# Notes on a Nanobody Interface: Reading Mutations Against a P-II Family Nitrogen Regulator

## The starting design and how it sits

The target is a bacterial P-II family nitrogen regulator, from a family of signalling proteins that help coordinate nitrogen metabolism. The binder is a nanobody. Its structures here, like every verdict on binding, are computed from modelled complexes, not measured.

Target sequence: MKEIIAYIKPHKLSDVTLALQKVEGLRGISVSEVKGFGRREGQEHACKIDSLLDFAPYARIEIFCNDDLADKLISIVNEVAYTGIRGDGKIYVLNVQQAIKIGKGAINA

Starting nanobody sequence: EVQLVESGGGVVQPGGSLRLSCVASRIIVSENRMAWYRQTPGNQRDWLATILSDGFEFYADSVKGRFTVSRDNAKNTVYLQMNSLRPEDTALYYCRDSTNNYWGQGTLVTVSS

Folding the sequences together gives this model.
């Protein structure tokens, strides 16, 4: 089992979720709004505020999936969220060590 | 060298149809993620449609139901069938090999009444 975590530009969320929903075997998607800290290299006057409170908005997508589905889901997110402009986001893929359904001793993913 | 050559652009009336072609050389379209994008002046390139190596197709919400991506593996060609065209579909249309990040030069589509 894989966990896919994607941080994407918020205006791409609708297109990404619509594309993901078409994938057979996808059981669910979790979405949250987050703010990320970023600093442009070499740009000293981009903002009057020199604090870490200048966060950019991102959409965070979380998917748990079977190993054989992960590459397809990653490809969809990567393609659909792309704009070619700085700050398109990132995708993290993690192995799920254990998944437990509450009230049962074994998982059925 | 890898080349992607788009063709089939032109001037069409609203409600009309066009089929764009993207002929690839030195890559195999059936082994790569192949996509269509469009760009208007002063704006970033917008993703429209992608076909994966296994034949899975997915579309931007703005073109779903009107545009269809397909390929002909024998001709090493990717297509974009565009139906029910609107003035806002006027743009330069690009073919992309998203696996290897190669772009075509684009073909212009103008939808005018």
């Amino acid at each position: 089992m894989k966990e896919i975590i994607a941080y994407i530009k918020p205006h791409k969320l609708s297109d990404v979720t619509l594309a993901l929903q078409k994938v057979e075997g996808l059981r669910g998607i979790s979405v949250s709004e987050v703010k990320g800290f970023g600093r442009r290299e070499g740009q000293e006057h981009a903002c009057k505020i020199d604090s870490l409170l200048d966060f950019a908005p991102y959409a965070r997508i979380e998917i748990f999936c079977n190993d054989d589905l992960a590459d397809k889901l990653i490809s969809i997110v990567n393609e659909v969220a792309y704009t070619g402009i700085r700050g398109d986001g990132k995708i993290y893929v993690l192995n799920v060590q254990q998944a437990i359904k509450i009230g049962k001793g074994a998982i059925n993913a | 060298e890898v080349q992607l050559v788009e063709s089939g652009g032109g001037v069409v009336q609203p409600g009309g149809s066009l089929r764009l072609s993207c002929v690839a050389s030195r890559i195999i379209v059936s082994e790569n993620r192949m996509a269509w994008y469009r760009q208007t002046p002063g704006n970033q390139r917008d993703w429209l449609a992608t076909i994966l190596s296994d034949g899975f197709e997915f579309y931007a919400d703005s073109v779903k139901g009107r545009f269809t991506v397909s390929r002909d593996n024998a001709k090493n060609t990717v297509y974009l069938q565009m139906n029910s065209l609107r003035p806002e579909d006027t743009a330069l249309y690009y073919c992309r090999d998203s696996t290897n990040n190669y772009w075509g030069q684009g073909t212009l589509v103008t939808v005018s009444s």

Residue numbers run sequentially along each chain and do not follow an antibody numbering scheme.

The nanobody sits on helical residues of the target between His11 and Lys22 and between Lys72 and Val80, plus nearby loop residues such as Val23 and Tyr82. CDR2 supplies much of the contact. Its Phe56 packs against the target's Lys22, Val23 and Ile76, and its Asp54 forms a salt bridge with the target's Lys72. The target's Glu79 is a hub: the binder's Arg33 (CDR1) and Arg96 (CDR3) both pair with it, and Ser98 (CDR3) hydrogen-bonds to it.

Each candidate below carries two mutations and is compared with the reference, the best design so far.

## Arg33→Leu / Phe58→Met

In CDR1, Arg33 packs on the target's Ser75 and forms a salt bridge with its Glu79. In CDR2, Phe58 packs on the target's Ala19, Ile76, Glu79 and Val80.

The candidate is a far better predicted binder and becomes the reference. Leu33 makes only slight contact with Ser75 and Glu79, while Met58 keeps all four of Phe58's contacts. One salt bridge is gone, but Arg96 still pairs with Glu79, so a second arginine there may have been costly to bury. The two mutations cannot be separated.

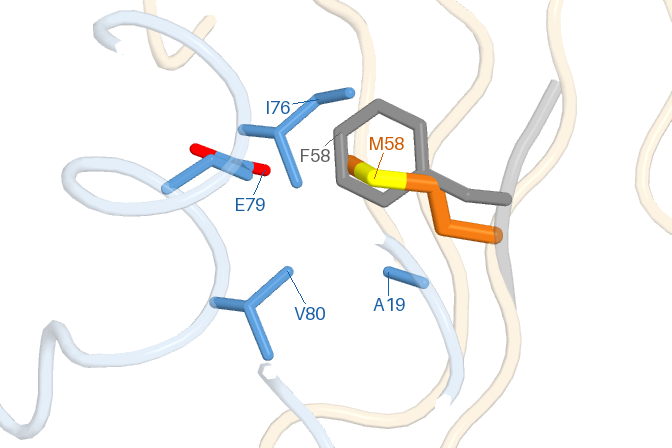
Phe58→Met beside the target's Ala19, Ile76, Glu79 and Val80, with the old side chain gray, the new one orange and the target's residues blue. In every panel, a dashed line is a polar contact in that particular model; some don't hold up in repeat predictions, and the text doesn't count them.

## Leu33→Asn / Thr50→His

Leu33 lightly touches the target's Ser75 and Glu79. Thr50, in CDR2, packs on Glu79 and hydrogen-bonds to it.

This candidate scores below the reference. Asn33 gains a hydrogen bond to Glu79 and His50 keeps the one Thr50 had, yet contacts thin out elsewhere, including Leu52 with the target's Lys72. Another polar partner for Glu79 probably adds little where several already exist.

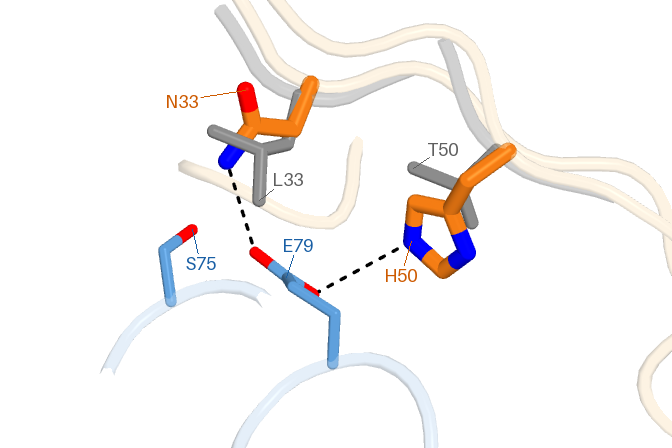
Leu33→Asn and Thr50→His beside the target's Ser75 and Glu79.

## Leu33→Ala / Phe56→Glu

Leu33 is the same light contact as before. Phe56 packs on the target's Lys22, Val23, Lys72 and Ile76.

The candidate is a far poorer predicted binder. The pose shifts, and Glu56 touches only Lys72, through a salt bridge. Asp54 loses its own salt bridge with that lysine, so one charge pair seems merely to replace another while the aromatic packing disappears.

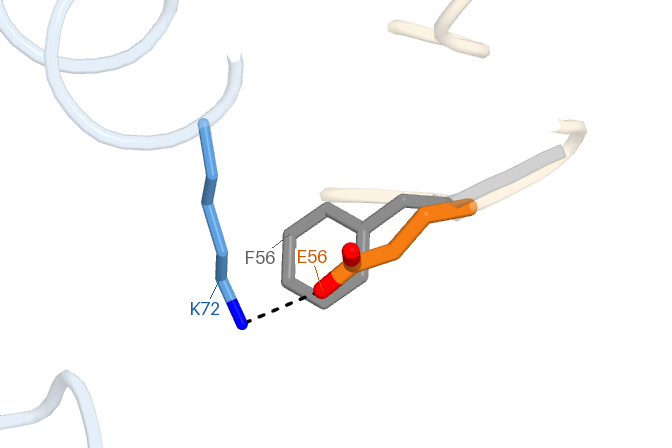
Phe56→Glu near the target's Lys72, with the old binder laid onto the new pose.

## Leu33→Tyr / Arg96→Phe

Leu33 is a small contact at Ser75 and Glu79 of the target. Arg96 forms a salt bridge with Glu79 and packs on the target's Tyr82.

Predicted binding falls far below the reference. The modelled complex is too uncertain for its new contacts to be read. A plausible reason is that phenylalanine cannot balance Glu79's negative charge, though the bulkier Tyr33 may also contribute.

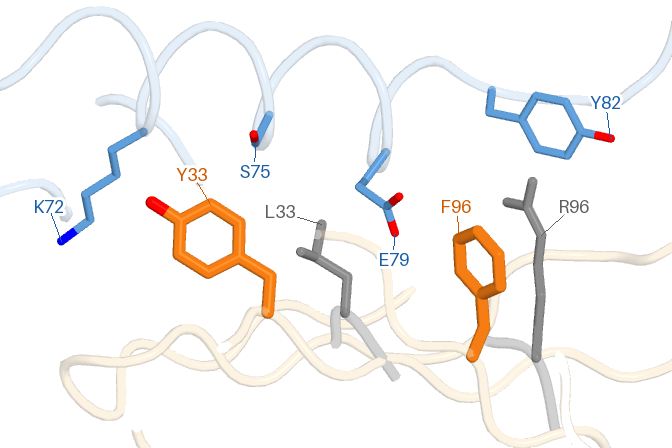
Leu33→Tyr and Arg96→Phe near the target's Lys72, Ser75, Glu79 and Tyr82.

## Leu52→Arg / Arg96→Tyr

Leu52, in CDR2, packs on the target's Lys72. Arg96 again holds Glu79 and rests on Tyr82.

Far below the reference is where this candidate scores, and the model settles on no dependable arrangement. Arg52 would bring positive charge towards Lys72, while Tyr96 gives up the charge that pairs with Glu79; either could hurt.

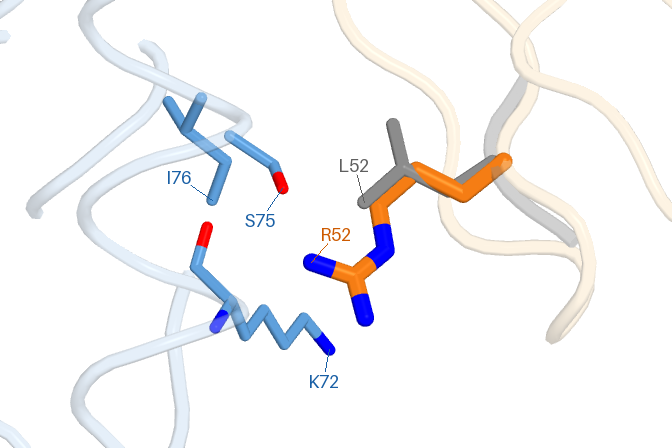
Leu52→Arg near the target's Lys72, Ser75 and Ile76, with the variant laid onto the earlier design's pose.

## Thr50→Ile / Asn101→Ala

Thr50 packs on and hydrogen-bonds to the target's Glu79. Asn101, in CDR3, only grazes the target's Tyr82.

The candidate is a far poorer predicted binder, without a trustworthy pose. Isoleucine's side chain cannot hydrogen-bond to Glu79, which may matter more than the loss of a marginal contact at 101, but the pair is tested only together.

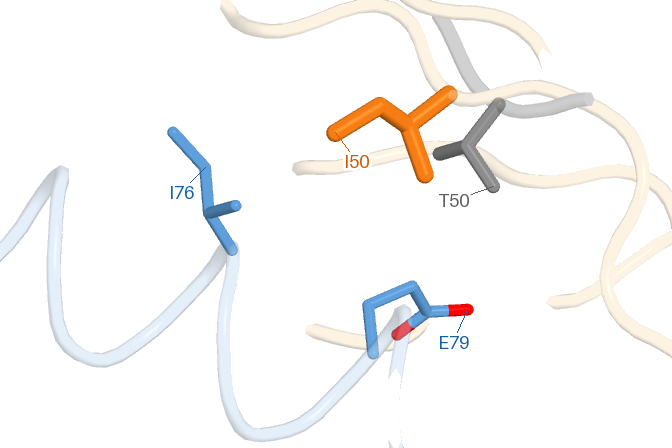
Thr50→Ile near the target's Ile76 and Glu79.

## Phe56→Glu / Ser98→Met

Phe56 packs across the target's Lys22, Val23, Lys72 and Ile76. Ser98 hydrogen-bonds to Glu79.

Again the candidate scores far below the reference, and its placement is unreliable. The likely losses are an aromatic surface at 56 and a hydrogen-bonding side chain at 98; their shares are unknown.

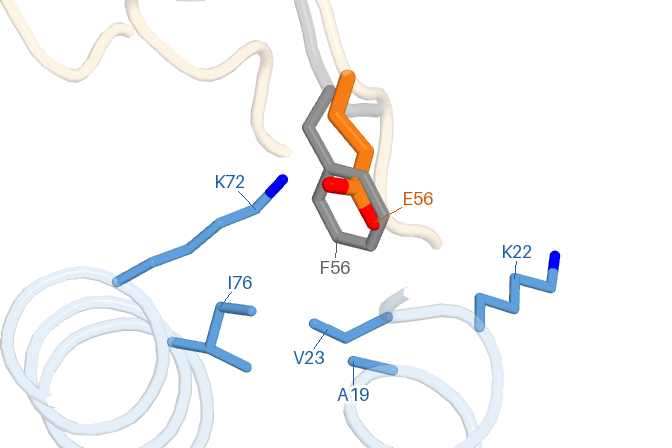
Phe56→Glu near the target's Ala19, Lys22, Val23, Lys72 and Ile76, with the variant laid onto the earlier design's pose.

## Phe56→Glu / Arg96→Asn

Phe56 has the packing just described, and Arg96 has its salt bridge with the target's Glu79 and its contact with Tyr82.

This is a far poorer predicted binder. The nanobody is modelled in a different pose, where Glu56 pairs with the target's Lys35 and packs on Pro57, and Asn96 hydrogen-bonds to Ser14. New polar contacts form, but apparently they do not make up for losing both the aromatic ring and the arginine's charge.

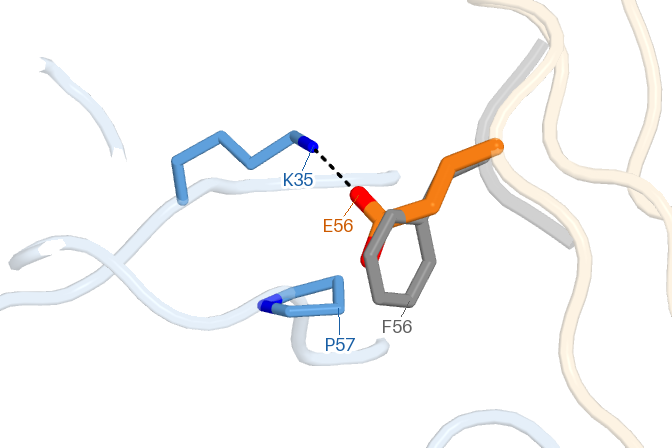
Phe56→Glu near the target's Lys35 and Pro57, with the old binder laid onto the new pose.

## Thr50→Tyr / Phe56→Asp

Thr50 is a compact residue engaged with the target's Glu79. Phe56 covers Lys22, Val23, Lys72 and Ile76.

Predicted binding is far weaker than the reference's, and no contacts can be assigned with confidence. Aspartate is small and charged, a poor substitute for an aromatic ring beside Val23 and Ile76, while Tyr50 may be too large for its place.

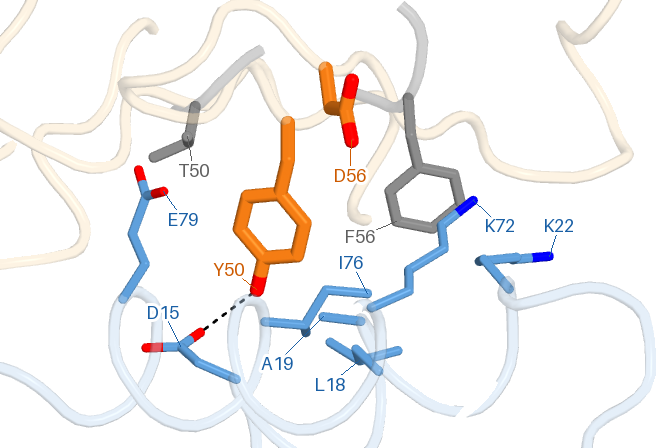
Thr50→Tyr and Phe56→Asp near the target's Asp15, Leu18, Ala19, Lys22, Lys72, Ile76 and Glu79.

## Leu33→Lys / Phe56→Tyr

Leu33 makes its light contacts with the target's Ser75 and Glu79; Phe56 makes its broad ones.

The candidate is a poorer predicted binder, though not drastically so. Lys33 gains a salt bridge with the target's Asp71 and a hydrogen bond to Ser75, but the pose shifts. Tyr56 keeps only Lys72, and Asp54 loses its salt bridge there. The added hydroxyl may sit badly in a greasy spot.

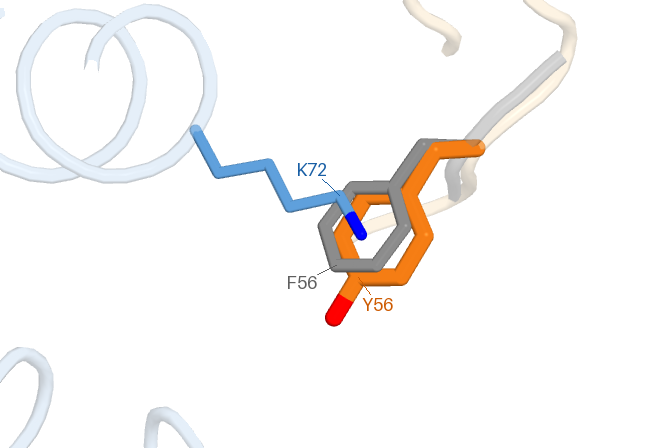
Phe56→Tyr near the target's Lys72, with the old binder laid onto the new pose.

## Thr50→Lys / Ser98→Lys

Thr50 and Ser98 both hydrogen-bond to the target's Glu79, so each lysine brings positive charge towards an acidic residue.

Even so, the candidate scores far below the reference, with no reliable pose. Arg96 already pairs with Glu79, and two further positive charges nearby probably repel it and each other.

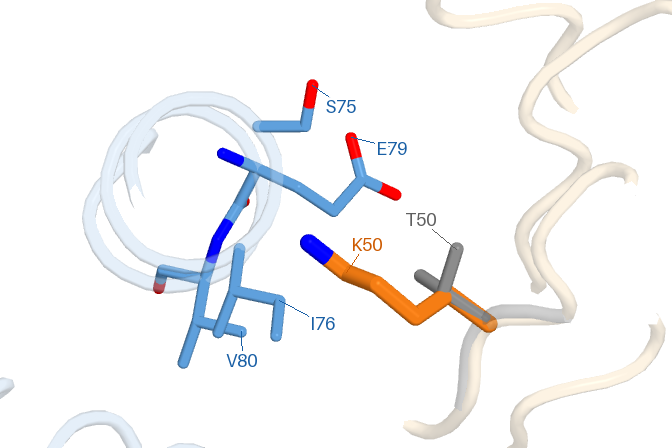
Thr50→Lys near the target's Ser75, Ile76, Glu79 and Val80, with the variant laid onto the earlier design's pose.

## Leu52→Ile / Met58→Phe

Leu52 packs on the target's Lys72. Met58 packs on Ala19, Ile76, Glu79 and Val80, and this mutation restores the starting design's phenylalanine.

The result is a far poorer predicted binder, and the pose is not dependable. Both changes keep a hydrophobic side chain, so polarity does not explain the drop; shape may, but the contacts do not settle it.

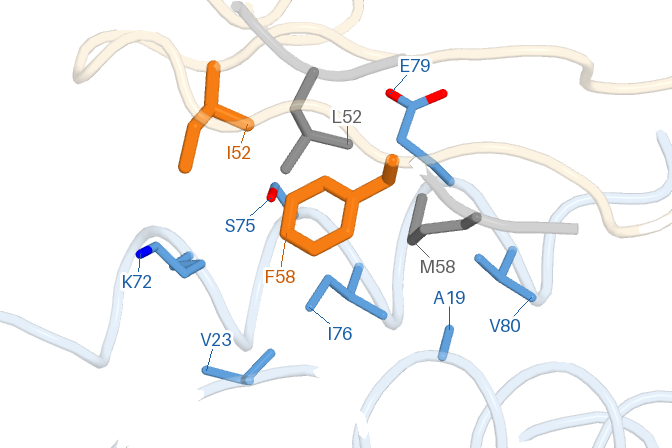
Leu52→Ile and Met58→Phe near the target's Ala19, Val23, Lys72, Ser75, Ile76, Glu79 and Val80.

## Ser53→Pro / Thr99→Ser

Ser53 (CDR2) and Thr99 (CDR3) have no steady contact with the target.

The candidate is a better predicted binder and becomes the new reference. Pro53 and Ser99 do not touch the target steadily either, so contacts do not explain the gain. Proline may stiffen the CDR2 loop, but that is only a possibility.

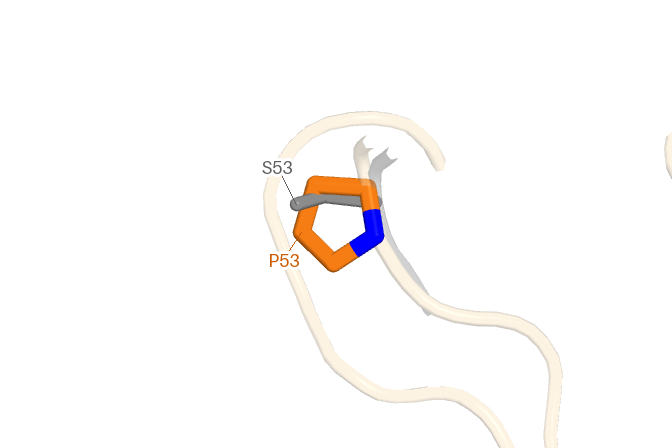
Ser53→Pro in CDR2, with no target residue close enough to be drawn.

## Leu33→Ala / Leu52→Ala

In the new reference, Leu33 packs on the target's Glu79 and Leu52 on its Lys72.

The candidate scores far below the reference, and its pose cannot be trusted. Alanine is hydrophobic but small, so the likely loss is side-chain bulk at one or both positions.

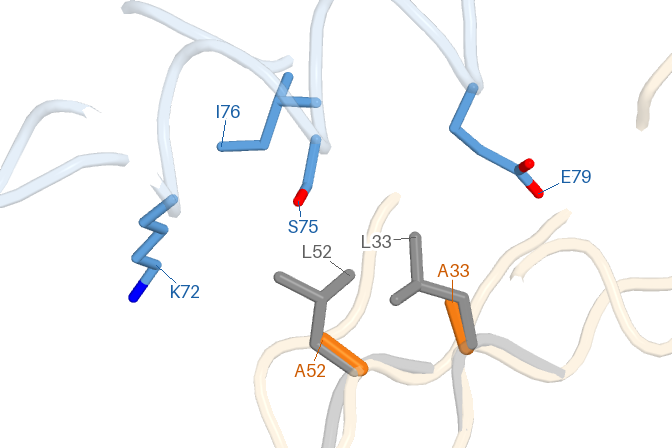
Leu33→Ala and Leu52→Ala near the target's Lys72, Ser75, Ile76 and Glu79, with the variant laid onto the earlier design's pose.

## Glu57→Ser / Asn101→Asp

Glu57, in CDR2, hydrogen-bonds to the target's Lys22 through its backbone. Asn101 grazes Tyr82.

The candidate is a predicted binder on a par with the reference, which stays in place. Both contacts persist. A backbone hydrogen bond does not depend directly on the side chain, which probably explains why Ser57 is tolerated.

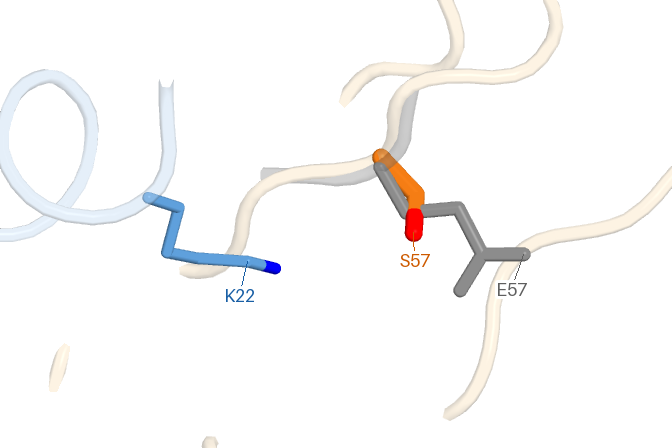
Glu57→Ser near the target's Lys22.

## Asp54→Tyr / Tyr59→Val

Asp54 forms a salt bridge with the target's Lys72. Tyr59, also in CDR2, lightly touches Leu18 and Lys22.

The candidate is a far poorer predicted binder, with no reliable pose. Tyrosine lacks the negative charge that pairs with Lys72, a likely part of the problem, though the change at 59 is not ruled out.

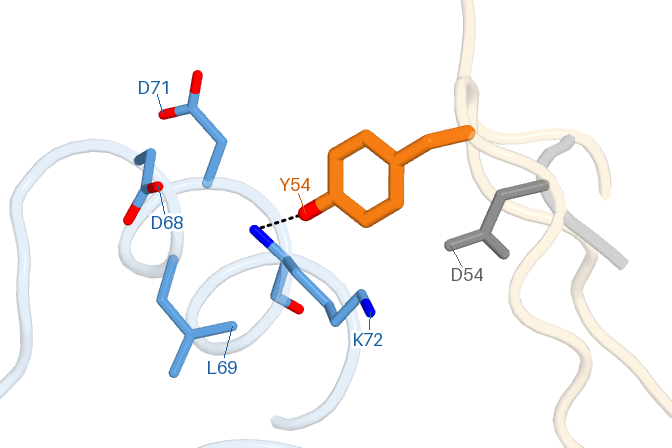
Asp54→Tyr near the target's Asp68, Leu69, Asp71 and Lys72.

## Met58→Tyr / Arg96→Met

Met58 packs on the target's Ala19, Ile76, Glu79 and Val80. Arg96 pairs with Glu79 and packs on Tyr82.

Here too, predicted binding drops far below the reference and the pose is uncertain. Met96 leaves Glu79 without its salt bridge, while Tyr58 puts a bulkier, more polar side chain among hydrophobic neighbours. Either may be responsible.

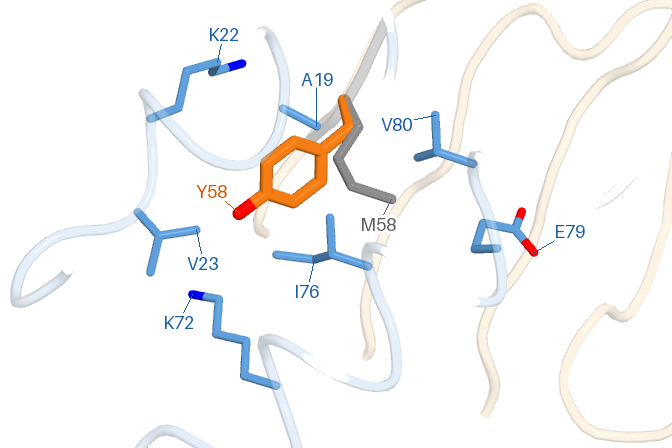
Met58→Tyr near the target's Ala19, Lys22, Val23, Lys72, Ile76, Glu79 and Val80, with the variant laid onto the earlier design's pose.

## The final design

The best design is the reference carrying Arg33→Leu, Phe58→Met, Ser53→Pro and Thr99→Ser. It is a far better predicted binder than the starting design, and its modelled interface is moderately confident.

Final nanobody sequence: EVQLVESGGGVVQPGGSLRLSCVASRIIVSENLMAWYRQTPGNQRDWLATILPDGFEMYADSVKGRFTVSRDNAKNTVYLQMNSLRPEDTALYYCRDSSNNYWGQGTLVTVSS

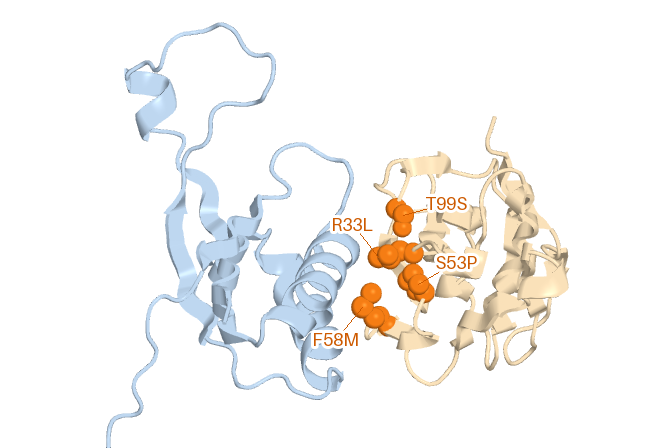
The whole final complex, with the target pale blue, the binder pale orange and the side chains that differ from the start shown as orange spheres.

## What this target wants from a binder

Every candidate changes two residues, so these lessons are what the predictions favor, not isolated effects.

Around the target's Glu79, they favor one arginine, at 96, supported by small hydrogen-bonding residues at 50 and 98. Every replacement tried at these three positions accompanies a predicted loss, and extra lysines do not help. At 33, leucine is favored over smaller, larger or polar choices.

Over the target's Lys22, Val23 and Ile76, position 56 calls for phenylalanine: acids go with large losses, and tyrosine with a milder one. Position 58 favors methionine, and 52 favors leucine, although the contacts do not fully explain why close relatives fare badly. Near the target's Lys72, an acid at 54 fits, and positive charge is best avoided.

Position 57 seems tolerant because its contact comes from the backbone. The gain with Pro53 and Ser99 is a reminder that residues away from the interface can matter too.